# Side-chain swaps in a minibinder against a DUF2019 protein

The target was a DUF2019 domain-containing protein from Bacteroides.

Target sequence: METLEKIKVDFEKFAIEQSCAFAEGEGKKTNRFHKKIQLLHKQAKELDCINVFESFLDNKNENVMLWASIFCLEISPKLAWKNLVNLSHSSEPIISLSAKATLDSLRKGR

Starting binder: SDEIIDEIVEFIINALKRKGGFDADLIAFIILYIVDSLAIKLGGDAKFSDEDEKRLVKLAKKVVEKAEDDDEEEAEEALRELLKELRKFLKK

Backbone model:
């Protein structure tokens, strides 16, 4: 499917570019990629194809892995949880804090 | 919950103290990133509206402004106010 493949290609691209923009201190650029990734998630939900993100659960880029793990919490809970635990120890504070916040909420049963 | 918010405050304040610290848009990004991380767990589409995002950026600009004026105590207070607004959103 060209539409689903475009979602996958754009998701990885935008998440990698977001991590680069963040590392460079480019706040507006980082926020633009954030919105683009959110739109891809909304599109996947509307198409009932959240599973397109599962292929990124083992991605080497921590920002890609974090986004994918969060998006896949309901459909791949064990692997997403394992990823979040690993990411909570990341040397990148934005990654580790986001993972820790997600785990804290999950442990409290919200 | 309160512990993780304290960690986030410490991270942002320390980043603002370093040469080349974060700007208001980047602080707003950090907060949006964490909130979107949690949105799936609320069982639905708990999304920031465009108006919520603008409000968060305005509050984040206040934090940066206080830090640039060497008002570290006021910068931390402004940041805690920003995070309190985030917590209200998460409880809706």
């Amino acid at each position: 499917m060209e539409t689903l493949e475009k979602i996958k290609v754009d998701f990885e691209k935008f998440a990698i570019e977001q991590s680069c923009a963040f590392a460079e201190g480019e706040g507006k650029k980082t926020n633009r990629f954030h919105k683009k990734i959110q739109l891809l998630h909304k599109q996947a939900k509307e198409l009932d194809c959240i599973n397109v993100f599962e292929s990124f659960l083992d991605n080497k880029n921590e920002n890609v892995m974090l986004w994918a793990s969060i998006f896949c919490l309901e459909i791949s809970p064990k692997l997403a949880w394992k990823n979040l635990v690993n990411l909570s120890h990341s040397s990148e504070p934005i990654i580790s804090l986001s993972a820790k916040a997600t785990l804290d909420s999950l442990r409290k049963g919200r | 919950s309160d512990e993780i918010i304290d960690e986030i405050v410490e991270f942002i304040i320390n980043a603002l103290k370093r040469k080349g610290g974060f700007d208001a848009d980047l602080i707003a990004f950090i907060i949006l990133y964490i909130v979107d991380s949690l949105a799936i767990k609320l069982g639905g589409d708990a999304k920031f509206s465009d108006e919520d995002e603008k409000r968060l950026v305005k509050l984040a600009k206040k934090v940066v402004e206080k830090a640039e004026d060497d008002d570290e105590e006021e910068a931390e207070e402004a940041l805690r106010e920003l995070l309190k607004e985030l917590r209200k959103f998460l409880k809706k």

All structures and binding outcomes here were predicted by computer, and none was measured.

## Trial 1: S to K at position 1, S to L at 37

Adding these swaps was predicted to make binding weaker, and the starting design remained the incumbent. Neither binder could be placed reliably on the target, so no contacts explained the loss.

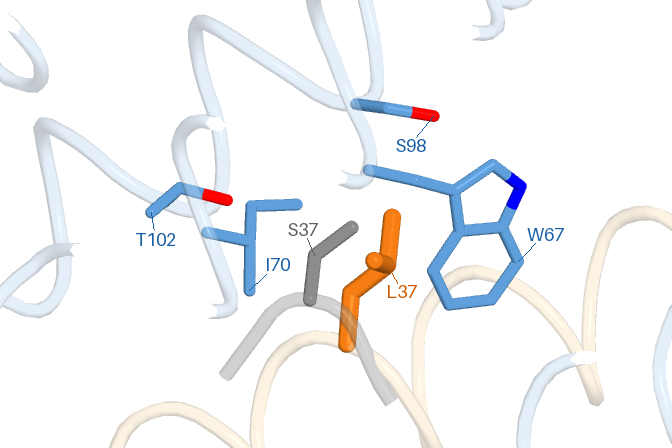
S to L at position 37 near target W67, I70, S98 and T102, with old side chains gray, new ones orange and target residues blue. In every panel, a dashed line is a polar contact in that particular model; a bond that most other predictions lack is treated as absent in the text.

## Trial 2: S to Y at position 1, F to I at 11, L to S at 26

This variant was predicted to bind more loosely than the incumbent and was dropped. It reduced hydrophobic bulk in the binder's first two helices, but its placement was too uncertain to establish a cause.

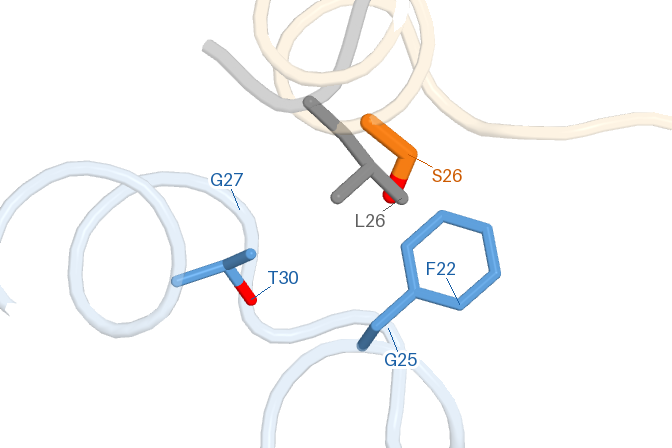
L to S at position 26, with target F22, G25, G27 and T30.

## Trial 3: S to D at position 1, F to I at 29, Y to F at 33

The computed effect on binding was a reduction, and the incumbent stayed. The binder's second helix lost an aromatic ring and a hydroxyl, again with no dependable pose to interpret.

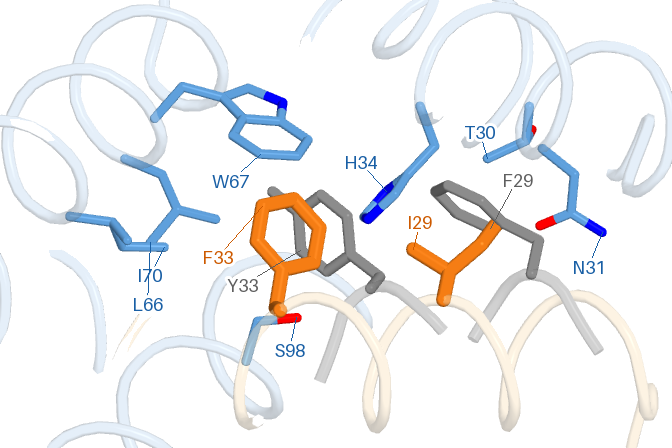
Y to F at position 33 and F to I at 29, with target H34, L66 and W67.

## Trial 4: E to Q at position 7, D to E at 23, Y to G at 33

With these swaps applied, the hold on the target was expected to weaken, and they were discarded. Glycine generally destabilizes helices, although the unresolved binding mode left that explanation untested.

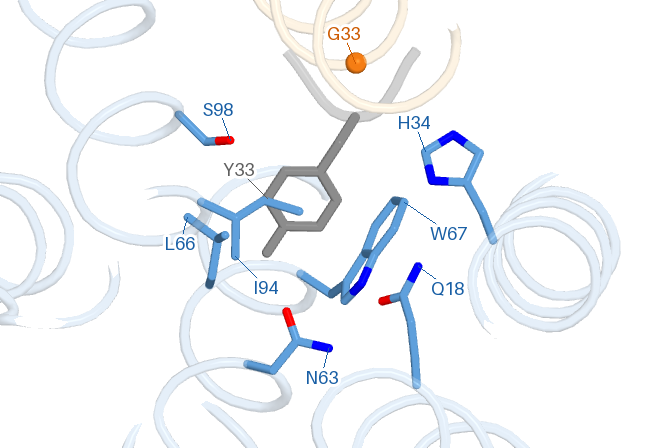
Y to G at position 33, with target H34, N63, W67 and I94.

## Trial 5: E to K at position 7, D to N at 23, D to L at 25

Adding this set was predicted to weaken binding, so the starting design was kept. The swaps made the binder less acidic without yielding a trustworthy interface.

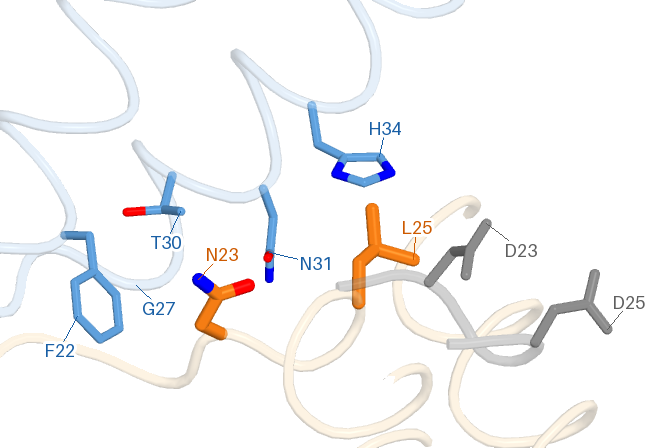
D to L at position 25 and D to N at 23 near target F22, G27 and N31, with the old binder laid onto the new pose.

## Trial 6: L to M at position 26, L to V at 38

This variant was predicted to bind far more tightly and became the incumbent. A well-defined pose emerged, with both new residues on the binder's second helix touching the target. M26 lay against target F22, G25 and G27, and V38 against target A101.

Flexible methionine plausibly suited the exposed backbone of a glycine-rich turn, while the shorter valine may have let the helix approach more closely. Neither swap was tested alone, so the gain belonged to the pair.

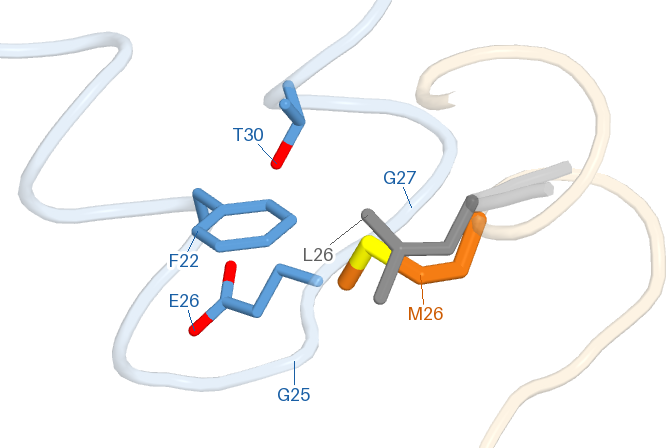
L to M at position 26, with target F22, G25, E26, G27 and T30.

## Trial 7: I to V at position 4, Y to Q at 33

The predicted effect, judged against the incumbent, was a reduction in binding, and both swaps were rejected. Binder V4 preserved the isoleucine's contacts with target K100, A101 and D104.

Binder Y33 had nestled among target H34, N63, L66, W67, I94 and S98, hydrogen-bonding to N63 and W67. Glutamine still touched W67 and I94 and formed a hydrogen bond to S98, but lost the rest. This suggested that the site preferred a broad ring with a polar tip, though V4 may have contributed.

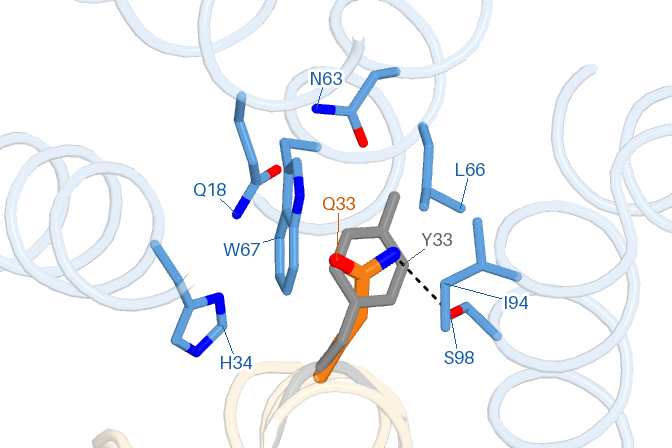
Y to Q at position 33, with target H34, N63, L66, W67, I94 and S98.

## Trial 8: E to W at position 7, F to H at 29

With this pair applied, binding was expected to weaken sharply, and the incumbent stood. Binder E7 had formed a salt bridge with target K100, while binder F29 had covered target Q18, F22, T30, N31, H34 and I94.

The variant no longer had a reliable pose. Tryptophan could not supply the negative charge, and histidine offered a smaller, more polar ring, so either swap could have been responsible.

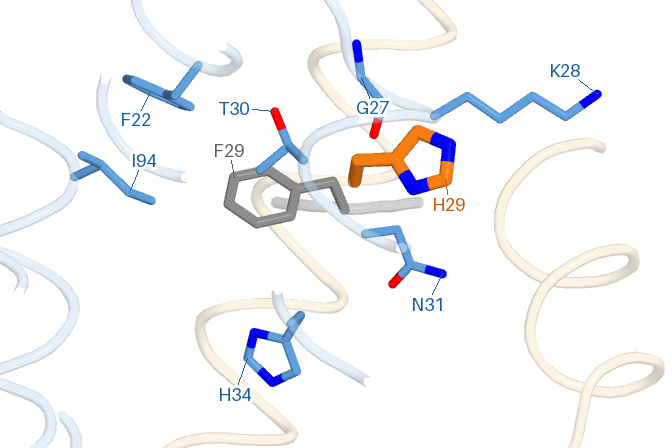
F to H at position 29, with target F22, T30, N31, H34 and I94.

## Trial 9: D to L at position 36, K to Q at 41

Adding these swaps was predicted to make binding much weaker, and neither was kept. Binder L36 still touched target H34 but could not reproduce the aspartate's hydrogen bond to it. Binder Q41 gave up the lysine's hydrogen bond to target S105 and lay against L73 and L106.

Removing a polar partner from the histidine while placing an amide among leucines plausibly mismatched both sites. Binder Y33 also lost its hydrogen bond to target W67.

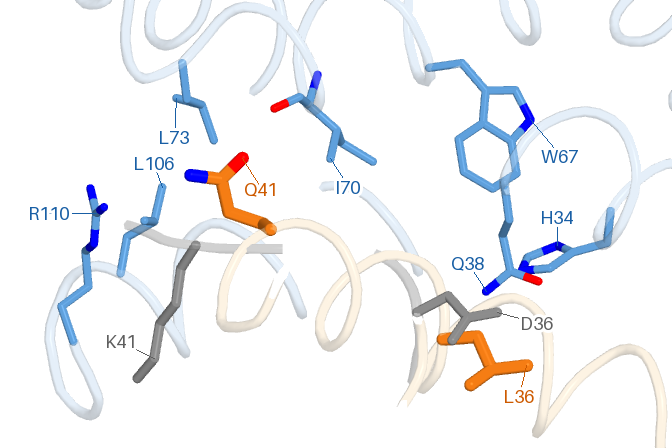
K to Q at position 41 and D to L at 36, with target H34, L73 and L106.

## Trial 10: D to T at position 36, S to L at 37, K to A at 41

This variant was predicted to bind more tightly and replaced the incumbent. Binder T36 retained the hydrogen bond to target H34 and also reached Q38 and W67. Binder S37 had touched target W67 and hydrogen-bonded to T102, whereas L37 settled against L66, W67 and I70. Binder A41 traded the bond to target S105 for contact with I70 and L106.

Nonpolar side chains now faced a hydrophobic patch while H34 kept its partner, a likely reason for the joint gain. The bond between binder Y33 and target W67 disappeared here too, so it seemed dispensable. L37 had also appeared in the weaker variant of trial 1, suggesting that its value depended on the surrounding sequence.

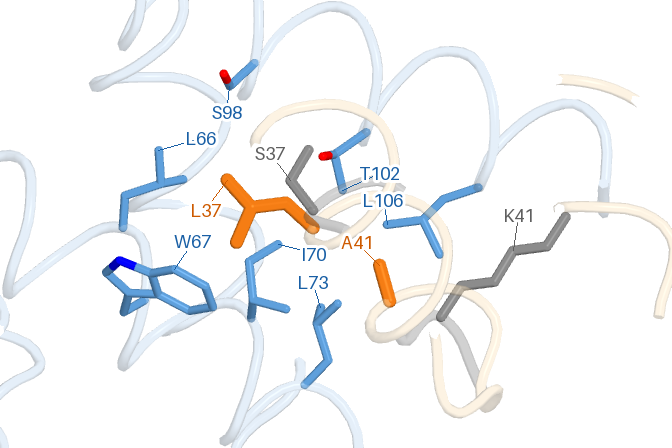
S to L at position 37 and K to A at 41, with target L66, W67, I70 and L106.

## Trial 11: M to G at position 26, F to L at 29, E to L at 53

The computed effect was a large reduction in binding, and the set was discarded. Binder G26 lost the methionine's hold on target F22, G25 and G27. Binder L29 touched only target G27 and N31, relinquishing Q18, F22, T30 and H34. On the binder's third helix, L53 merely grazed target N31, where glutamate had formed a salt bridge with K35.

Packing and charge pairing were thus lost together, and their separate costs could not be resolved.

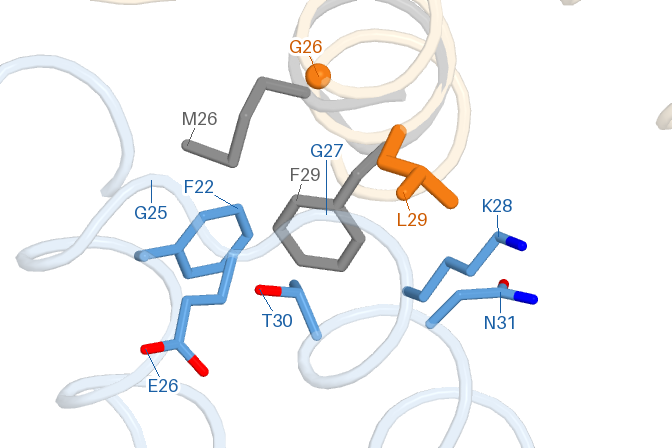
F to L at position 29 and M to G at 26, with target F22, G25, G27 and N31.

## Trial 12: I to V at position 8, F to M at 29

With these swaps applied, binding was expected to persist about unchanged, and the incumbent was retained. Binder V8 only brushed target L97, against which isoleucine had rested. Binder M29 lost target Q18 but preserved F22, T30, N31 and H34, suggesting that a long, flexible side chain could stand in for the ring.

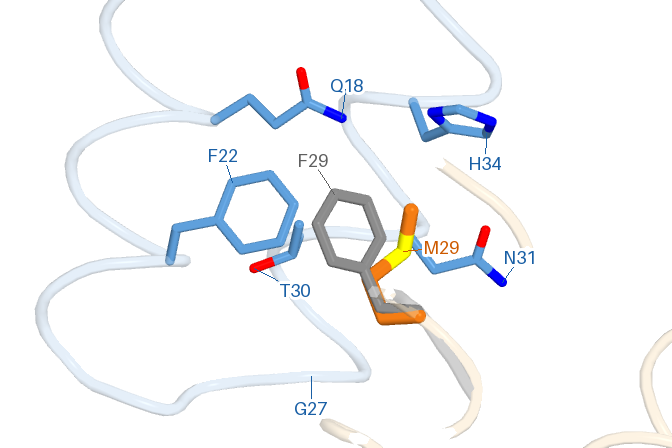
F to M at position 29, with target Q18, F22, T30, N31 and H34.

## Trial 13: F to W at position 11, A to I at 78

Adding this pair was predicted to make binding tighter, and both swaps entered the incumbent. On the binder's first helix, F11 had touched target P93 and L97. The larger W11 kept these and extended to F22 and I94, apparently bridging hydrophobic surfaces on separate target helices.

Position 78, on the binder's fourth helix, made no lasting target contact before or after. Tryptophan was therefore the more evident explanation, although an effect of I78 on the fold could not be excluded.

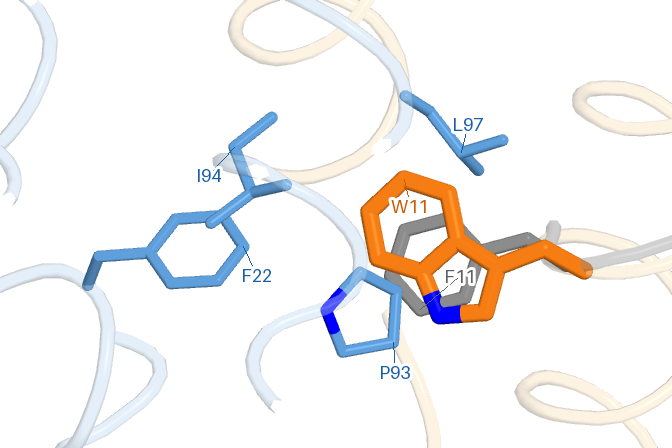
F to W at position 11, with target F22, P93, I94 and L97.

## Trial 14: G to K at position 21, I to S at 30

This variant was predicted to be on par with the incumbent and was not adopted. Binder S30 barely reached target F22 and I94, which isoleucine had lain against. Meanwhile, K21 brought a binder loop into contact with target E24, and binder D25 gained a salt bridge with target K28. These gains may have offset the lost packing.

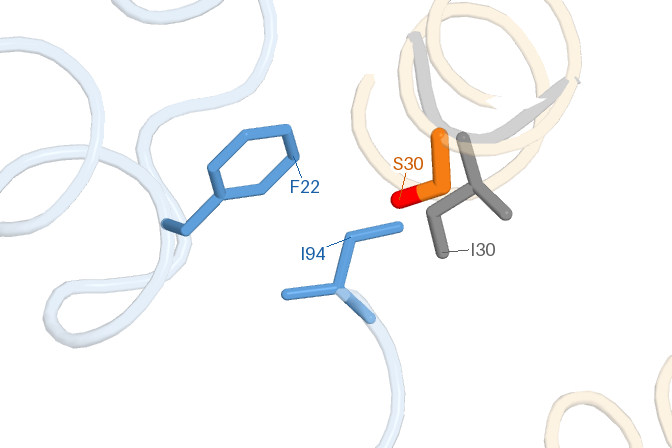
I to S at position 30, with target F22 and I94.

## Trial 15: M to L at position 26, F to E at 29

The predicted effect on binding was neutral, so the incumbent remained. Binder L26 touched target F22, G25 and G27 just as methionine had. This hinted that V38 had mattered more in trial 6, although the background now differed.

Binder E29 lost target Q18 and F22 but stayed against T30, N31 and H34, hydrogen-bonding to the latter two. Polar bonds could apparently substitute for aromatic packing at this partly polar site.

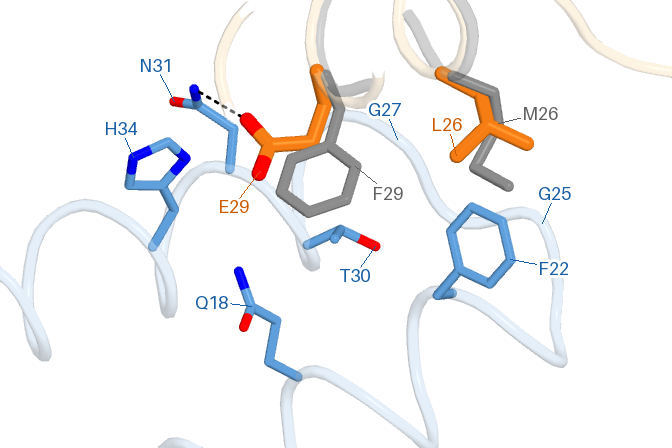
F to E at position 29 and M to L at 26, with target F22, G27, N31 and H34.

## Trial 16: D to R at position 23, D to Y at 25

With these swaps applied, binding was expected to stay much the same, and they were not carried forward. Binder position 23, in a loop, had no persistent target contact as either residue. Binder Y25 touched target G27 and K28 as aspartate had, suggesting that this edge did not require a negative charge.

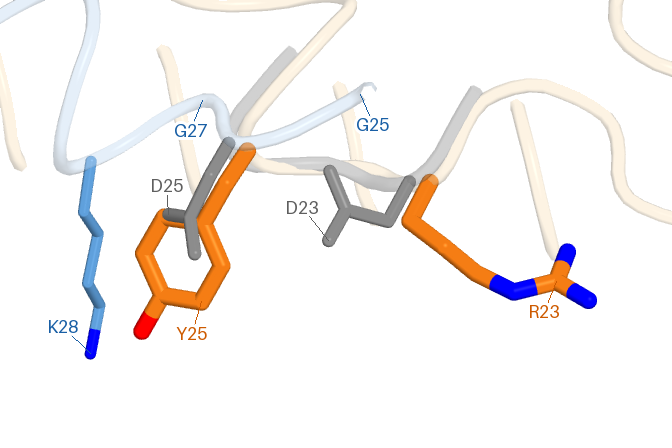
D to Y at position 25 and D to R at 23, with target G25, G27 and K28.

## The final design and the target's preferences

The best design came from trial 13 and carried W11, M26, T36, L37, V38, A41 and I78. It was predicted to bind far better than the starting design, through a confidently modelled interface.

Final binder: SDEIIDEIVEWIINALKRKGGFDADMIAFIILYIVTLVAIALGGDAKFSDEDEKRLVKLAKKVVEKAEDDDEEEAEEILRELLKELRKFLKK

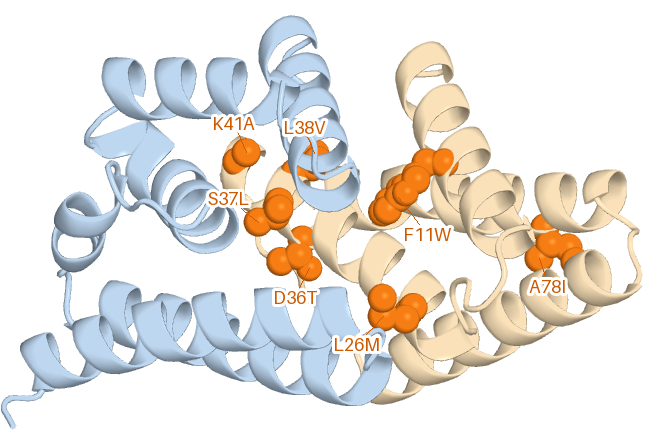
The whole final complex, with the target pale blue, the binder pale orange and side chains differing from the start as orange spheres.

The predictions favored an interface carried by the binder's second helix and supported by its first. At the center, they favored tyrosine at binder position 33, beside target W67 and hydrogen-bonded to N63, and a small hydrogen-bonding residue such as threonine at 36 for target H34. Nonpolar L37, V38 and A41 suited the surface formed by target L66, W67, I70, A101 and L106.

Around target F22, the predictions favored a large aromatic at binder position 11 and methionine or leucine at 26. Position 29 accepted phenylalanine, methionine or glutamate, each reaching target T30, N31 and H34, while positions 23 and 25 appeared permissive. Binder E7 and E53 supplied salt bridges to target K100 and K35.

Because swaps always came in groups, the cautions remained inferences. The predictions disfavored variants that replaced binder Y33, put glycine or serine at 26, put isoleucine, leucine or histidine at 29, paired leucine at 36 with glutamine at 41, or removed the acid at 7 or 53.